The target was the bacterial glycine cleavage system H protein.

Target sequence: MNELIYKGCKIPSELYYDIENQVWYKLEPDGTVRVGATDIGQTRAGRMVNVRIKPPGKHVPKGKPIASLESGKWTGPIPAVIEGQVVERNEALFDTPDLINDDPYGKGWIARLKPTNLEMDLKDLVTGEEAIRRMKEYIDREGVECKSS

Starting minibinder sequence: DDEDEEAAKRPAVQAEIEGLAEYYLENKPLRNYDGTLQTKEELKAFFTQLVEMGFEKFLAAWRAAQ

Modelled complex:
Amino acid sequence: MNELIYKGCKIPSELYYDIENQVWYKLEPDGTVRVGATDIGQTRAGRMVNVRIKPPGKHVPKGKPIASLESGKWTGPIPAVIEGQVVERNEALFDTPDLINDDPYGKGWIARLKPTNLEMDLKDLVTGEEAIRRMKEYIDREGVECKSS
Amino acid sequence: DDEDEEAAKRPAVQAEIEGLAEYYLENKPLRNYDGTLQTKEELKAFFTQLVEMGFEKFLAAWRAAQ
Repeated sequence: MNELIYKGCKIPSELYYDIENQVWYKLEPDGTVRVGATDIGQTRAGRMVNVRIKPPGKHVPKGKPIASLESGKWTGPIPAVIEGQVVERNEALFDTPDLINDDPYGKGWIARLKPTNLEMDLKDLVTGEEAIRRMKEYIDREGVECKSS
Repeated sequence: DDEDEEAAKRPAVQAEIEGLAEYYLENKPLRNYDGTLQTKEELKAFFTQLVEMGFEKFLAAWRAAQ
């Protein structure tokens, strides 16, 4: 994975990002999309103790939660920017939710969706150099420092 | 989905959610990213969202613990 590290926070360059909610999306070769929390988001939220993920077969409208995360100090949703049907969820998170903290872009993935309107929904996400710029701005504005993992 | 969203609106469900939110404030304070404490309203919104997602088991556990 080709990534920038800024103030200890990993920012892979090939992902699409919802900056406000710190959610990443990875386009898969089969047309599905993988979803997870960023290294920035997991740092801010703290160590996860519980994860609830909509089951396979369920449709998630734009703006509604794909998943709900709980740490010892924070709770919050993973909202859908890419609308779609859940085709797979990471059930390892039910026993080991802190995989989100330890490997947010790998083993900490949360769900895989079959998008219903991918081309349109991608317009609401950022990627590449623009994502890197906006993530650095976010990190600086919010005072985030990640551990190098 | 529609049924889960309608279930979340029922007064009995909202009353249980309010009690759980008060329990969290007293026993398990949670924080926003900026370090401020989450309010009762924010906690109620979180639990309501779980019901809307179809995750109601926490209410049964809460009800049993009362």

Every structure and effect was computed rather than measured, each outcome coming from a comparison of predicted interfaces.

When N32A was made, the binder was predicted to bind the target less well. Asn32, in a binder loop, had only grazed the target's Trp74, yet the alanine mutant could not be placed reliably. So light a contact hardly explained the loss; the asparagine may have helped shape its loop.

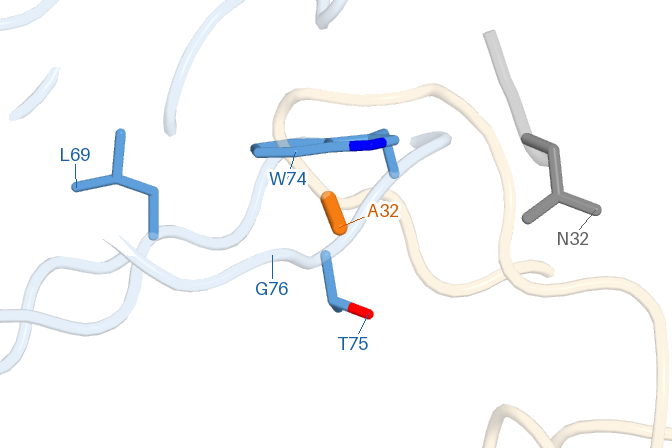
N32A laid onto the earlier pose, with the old side chain gray, the new one orange, and target residues Leu69, Trp74, Thr75 and Gly76 blue. These views use one predicted model apiece and draw its polar contacts as dashes; the text follows the consensus of the predictions, so the two can differ.

According to the structural model, F55S decreased binding. Phe55, in the binder's fourth helix, had rested against the target's Arg52 and Ile53. Serine left the pose uncertain, probably because a small polar group could not replace the ring's broad nonpolar surface.

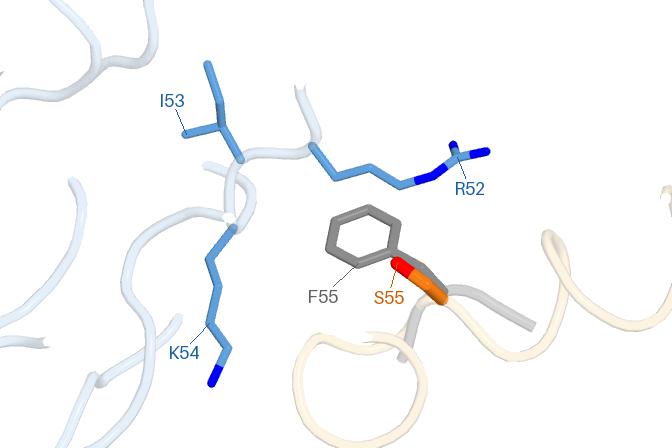
F55S beside target residues Arg52, Ile53 and Lys54.

For M53Y, predicted binding deteriorated relative to the running best, still the starting design. Met53, in the binder's third helix, had nestled among the target's Lys54, Pro65, Ala67 and Ser68. No dependable complex emerged with tyrosine, whose rigid ring may have been too bulky there.

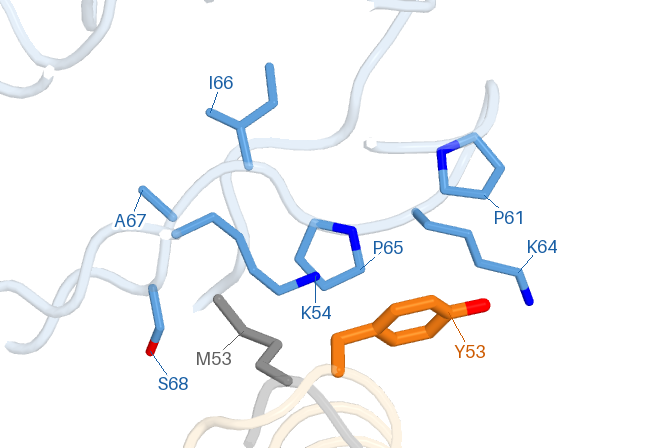
M53Y with target residues including Lys54, Pro65, Ala67 and Ser68.

The next mutation, M53V, hurt modelled binding. The mutant's position on the target was unresolved. Valine is nonpolar but short and branched at its beta carbon, so it presumably could not fill the space that methionine had occupied.

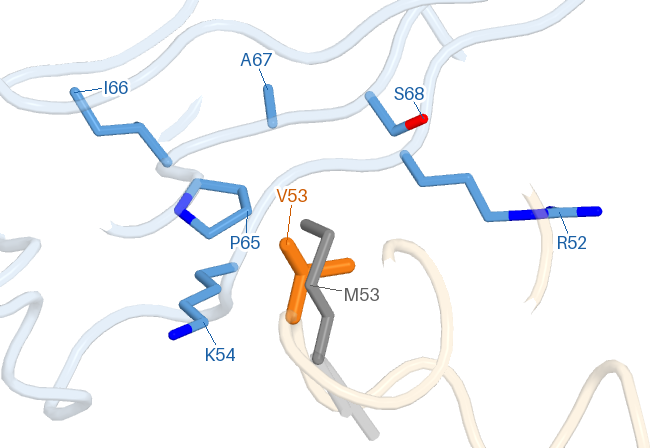
M53V with target residues including Lys54, Pro65, Ala67 and Ser68.

According to the prediction, P29V made the binder better at holding the target. Pro29, in the binder's loop, had made no consistent contact, whereas valine brushed the target's Gly72 and Lys73. Binder Tyr24 and Phe46 gained packing against target Glu70 and Gly76, respectively, while binder Leu30 left target Thr75. Removing proline's backbone constraint may have let the interface settle differently. This mutant became the running best.

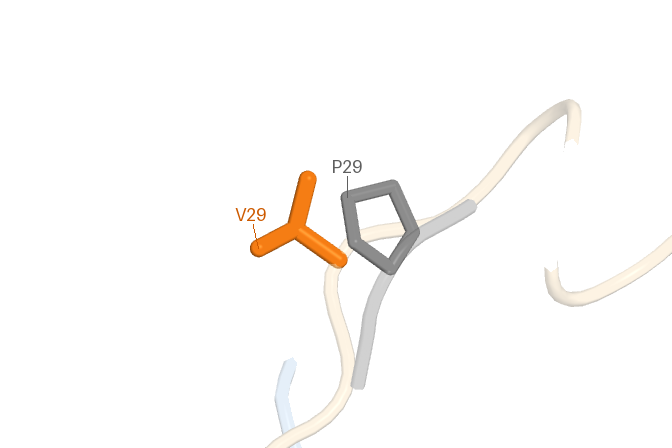
P29V, with no target residue near enough to be drawn.

With F55S added to P29V, the binder was predicted to hold the target less firmly. Removing the ring that lay against the target's Arg52 and Ile53 again left no trustworthy pose, suggesting that the altered loop could not compensate.

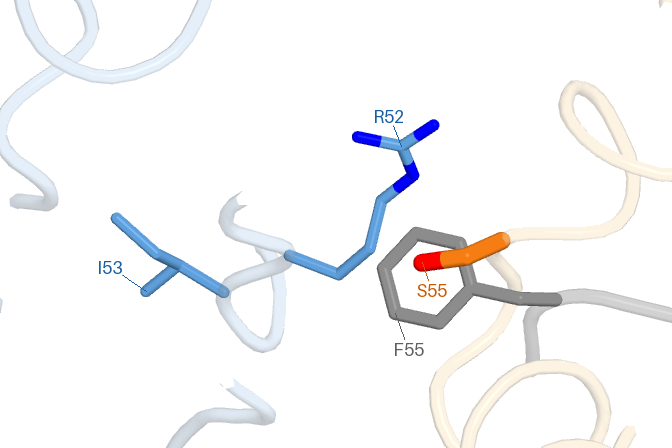
F55S beside target residues Arg52 and Ile53.

When Y33F was made, the binder was expected to bind better. Like tyrosine, phenylalanine at this loop position lay against the target's Arg44, Ala45 and Trp74 and hydrogen-bonded to Arg44 through its backbone. The unchanged contacts did not explain the gain, though losing the hydroxyl may have eased burial of the ring. The running best now carried P29V+Y33F.

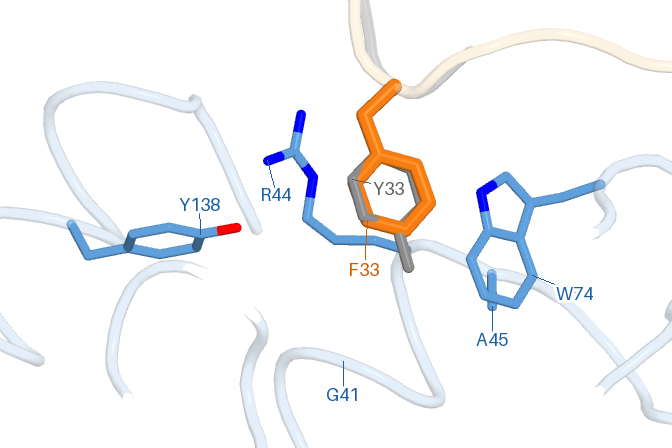
Y33F among target residues Gly41, Arg44, Ala45, Trp74 and Tyr138.

In the structural model, Q49F sharply decreased binding. Gln49, in the binder's third helix, had only skimmed the target's Pro65 and Pro77, and the mutant had no convincing placement. Aromatic rings often stack well on proline, but here there may have been no room for one.

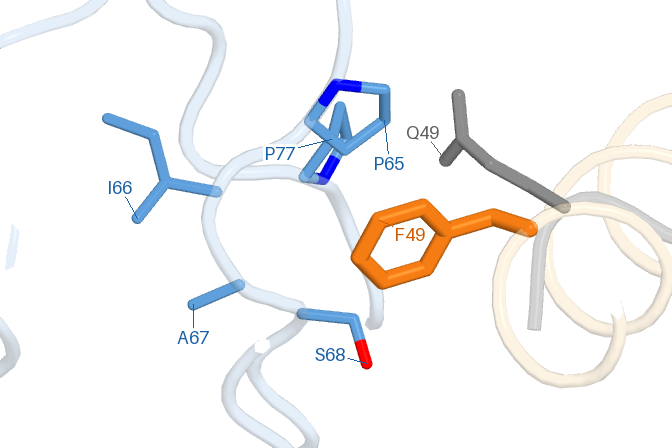
Q49F with target residues including Pro65, Ala67 and Pro77.

For R31M, computed binding remained about level with the running best. Both residues joined the binder's loop to the target's Lys73 by a hydrogen bond between backbones, which plausibly made the side chain unimportant. Binder Asp1 switched its salt bridge from target Lys58 to Lys54, and binder Leu30 met target Trp74. The mutation was not kept.

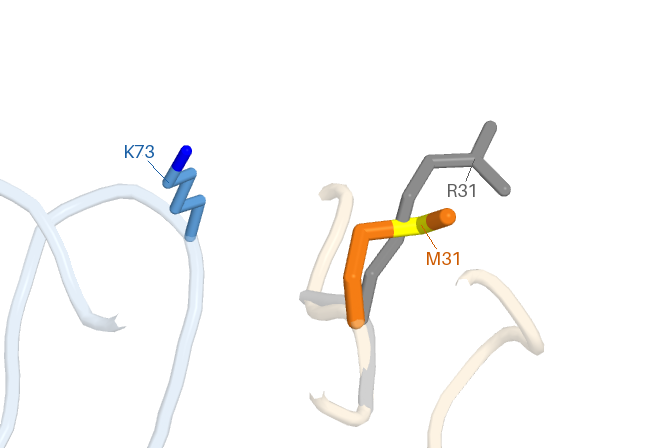
R31M beside target residue Lys73.

Next came F55T, which badly hurt predicted binding. The binder's Phe55 had spanned the target's Arg52, Ile53 and Lys54, but threonine reached only Arg52. Binder Met53 picked up the other two, and binder Leu50 met target Ser68, yet this apparently could not substitute for the ring.

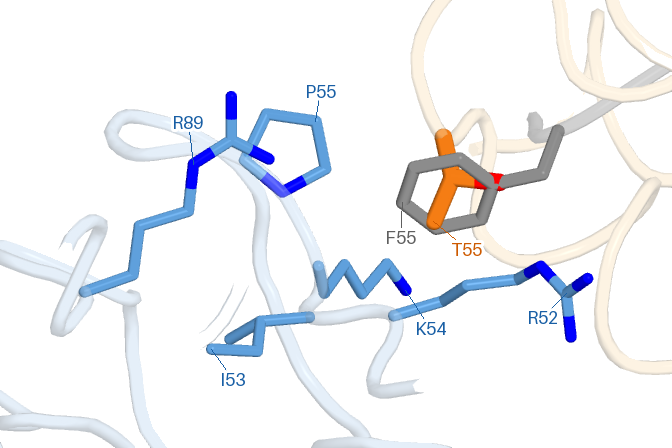
F55T with target residues including Arg52, Ile53 and Lys54.

According to the prediction, M53T made the binder far worse at holding the target. Methionine had covered the target's Pro65, Ala67 and Ser68; threonine kept Pro65 and added Lys54 but lost the other two, probably for lack of reach. A new salt bridge from binder Lys28 to target Glu70 and packing of binder Phe58 against target Arg52 did not offset the loss.

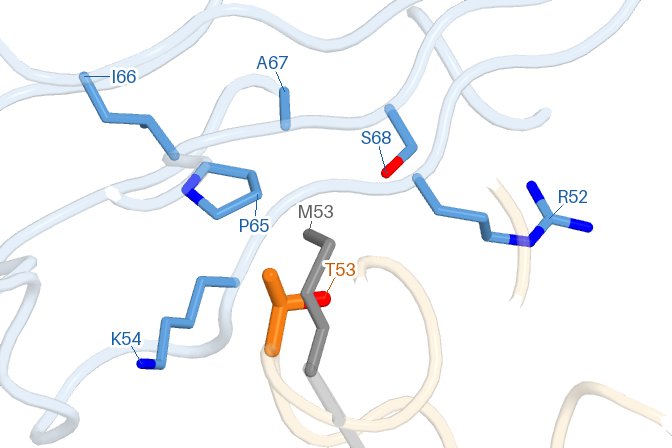
M53T with target residues including Lys54, Pro65, Ala67 and Ser68.

With L50Y, the modelled binder held the target less firmly. Leu50, in its third helix, had leaned on the target's Arg52. Tyrosine kept that contact, reached target Ser68 and hydrogen-bonded to target Asn50. Binder Met53 also met Arg52, but binder Phe55 lost target Ile53, suggesting that the larger ring disturbed more valuable packing nearby.

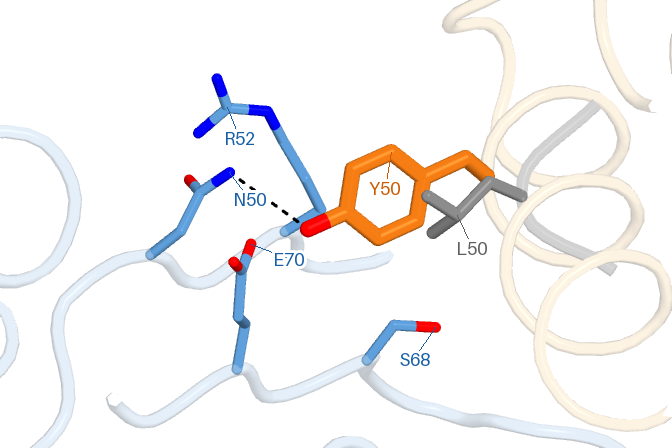
L50Y among target residues Asn50, Arg52, Ser68 and Glu70.

When F58E was made, the binder was predicted to bind better. Phe58, in its fourth helix, had made only glancing contact with the target's Arg52, and glutamate found no lasting partner. Elsewhere, binder Lys28 formed a salt bridge with target Glu70, while binder Leu30 and Leu50 settled against target Trp74 and Ser68, respectively. The benefit may have been indirect, or reflected a loose attraction to Arg52. F58E joined the running best.

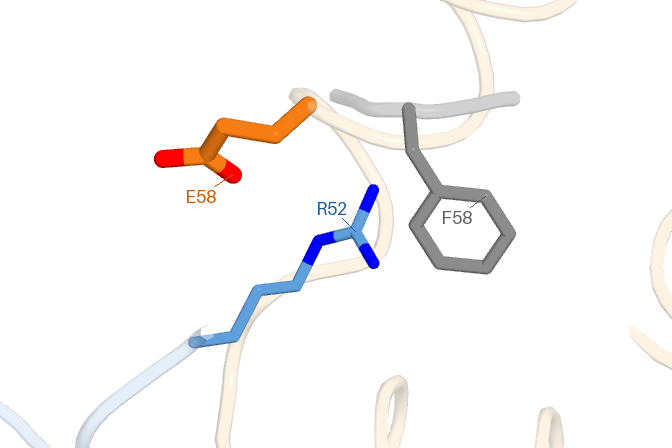
F58E beside target residue Arg52.

According to the structural model, M53L left binding essentially unaffected. Leucine retained the target's Lys54, Pro65, Ala67 and Ser68 and exchanged Ile53 for Arg52. Among other shifts, binder Glu58 gained a salt bridge to target Arg52, while binder Asp1 and Lys28 lost theirs. Leucine seemed to offer adequate nonpolar reach, but methionine was retained.

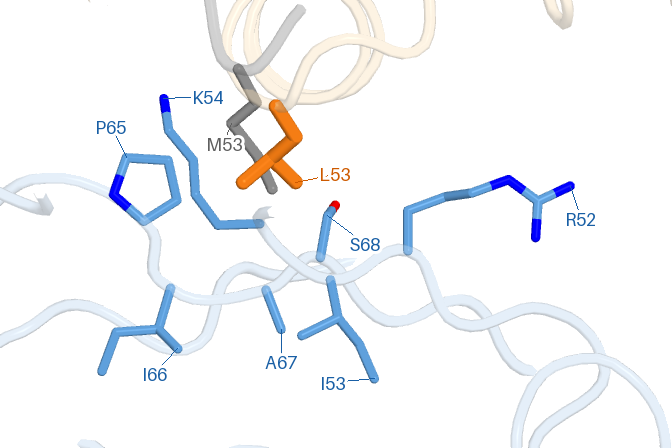
M53L with target residues Arg52 to Lys54 and Pro65 to Ser68.

For M53V, predicted binding deteriorated greatly relative to the running best. Valine still touched the target's Lys54, Pro65 and Ala67 but lost Ile53 and Ser68. Although binder Phe46 took up Ser68 and binder Trp62 met target Glu70, the shorter side chain probably left the site underfilled.

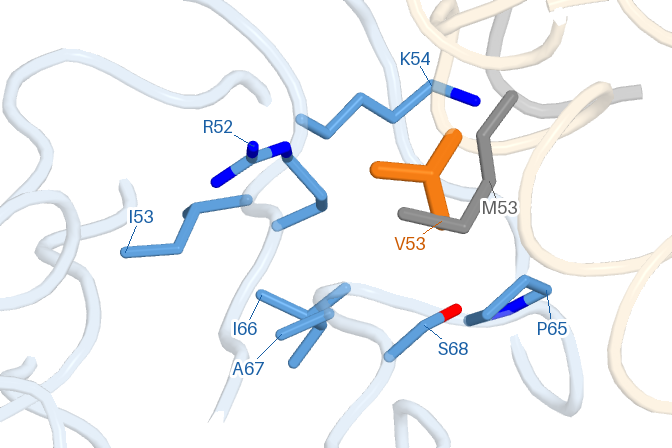
M53V with target residues Arg52 to Lys54 and Pro65 to Ser68.

Then came E52P, which severely hurt modelled binding. Glu52, in the binder's third helix, had scarcely reached the target's Lys64, whereas proline sat against target Lys54. Contacts appeared elsewhere, including a salt bridge from binder Asp4 to target Lys58, but binder Phe55 lost both target Arg52 and Ile53. Lacking an amide hydrogen, proline may have distorted the helix and displaced that ring.

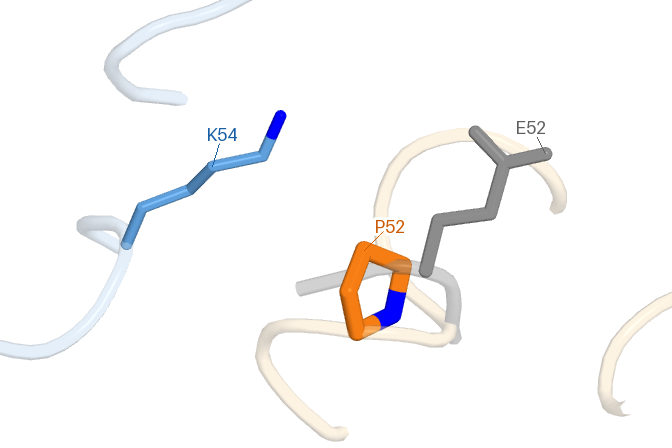
E52P beside target residue Lys54, with the old binder laid onto the new pose.

The best design overall carried P29V+Y33F+F58E. It had a confidently modelled interface and was predicted to bind far better than the start.

Final sequence: DDEDEEAAKRPAVQAEIEGLAEYYLENKVLRNFDGTLQTKEELKAFFTQLVEMGFEKELAAWRAAQ

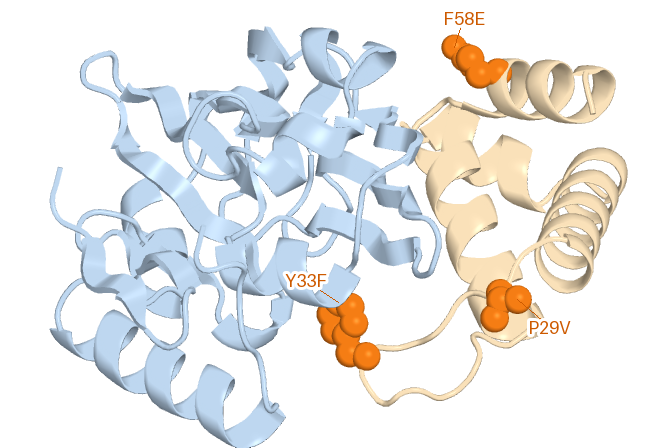
The final complex, with the target pale blue, the binder pale orange and the side chains that differ from the start as orange spheres.

The predictions favored a binder that engaged two patches of the target. On the first, binder Phe55 covered target Arg52 and Ile53, and methionine or leucine at binder position 53 reached from target Lys54 across Pro65, Ala67 and Ser68. Alongside them, binder Leu50 was preferred to tyrosine, and Gln49 to phenylalanine.

On the second patch, binder position 33 favored phenylalanine over tyrosine against target Arg44, Ala45 and Trp74. The surrounding binder loop did best with Val29 and Asn32, while position 31 bonded to target Lys73 through its backbone and accepted arginine or methionine. Binder Gln38 and Phe46 met target Thr75, and binder Tyr24 and Lys28 met target Glu70, though none of these was varied. At binder position 58, glutamate was favored over phenylalanine despite lacking a steady contact.

The predictions disfavored small polar residues at binder position 55, short beta-branched ones at 53, the aromatic replacements tried at 49, 50 and 53, and proline at 52. New contacts elsewhere did not make up for disrupted packing at positions 53 and 55.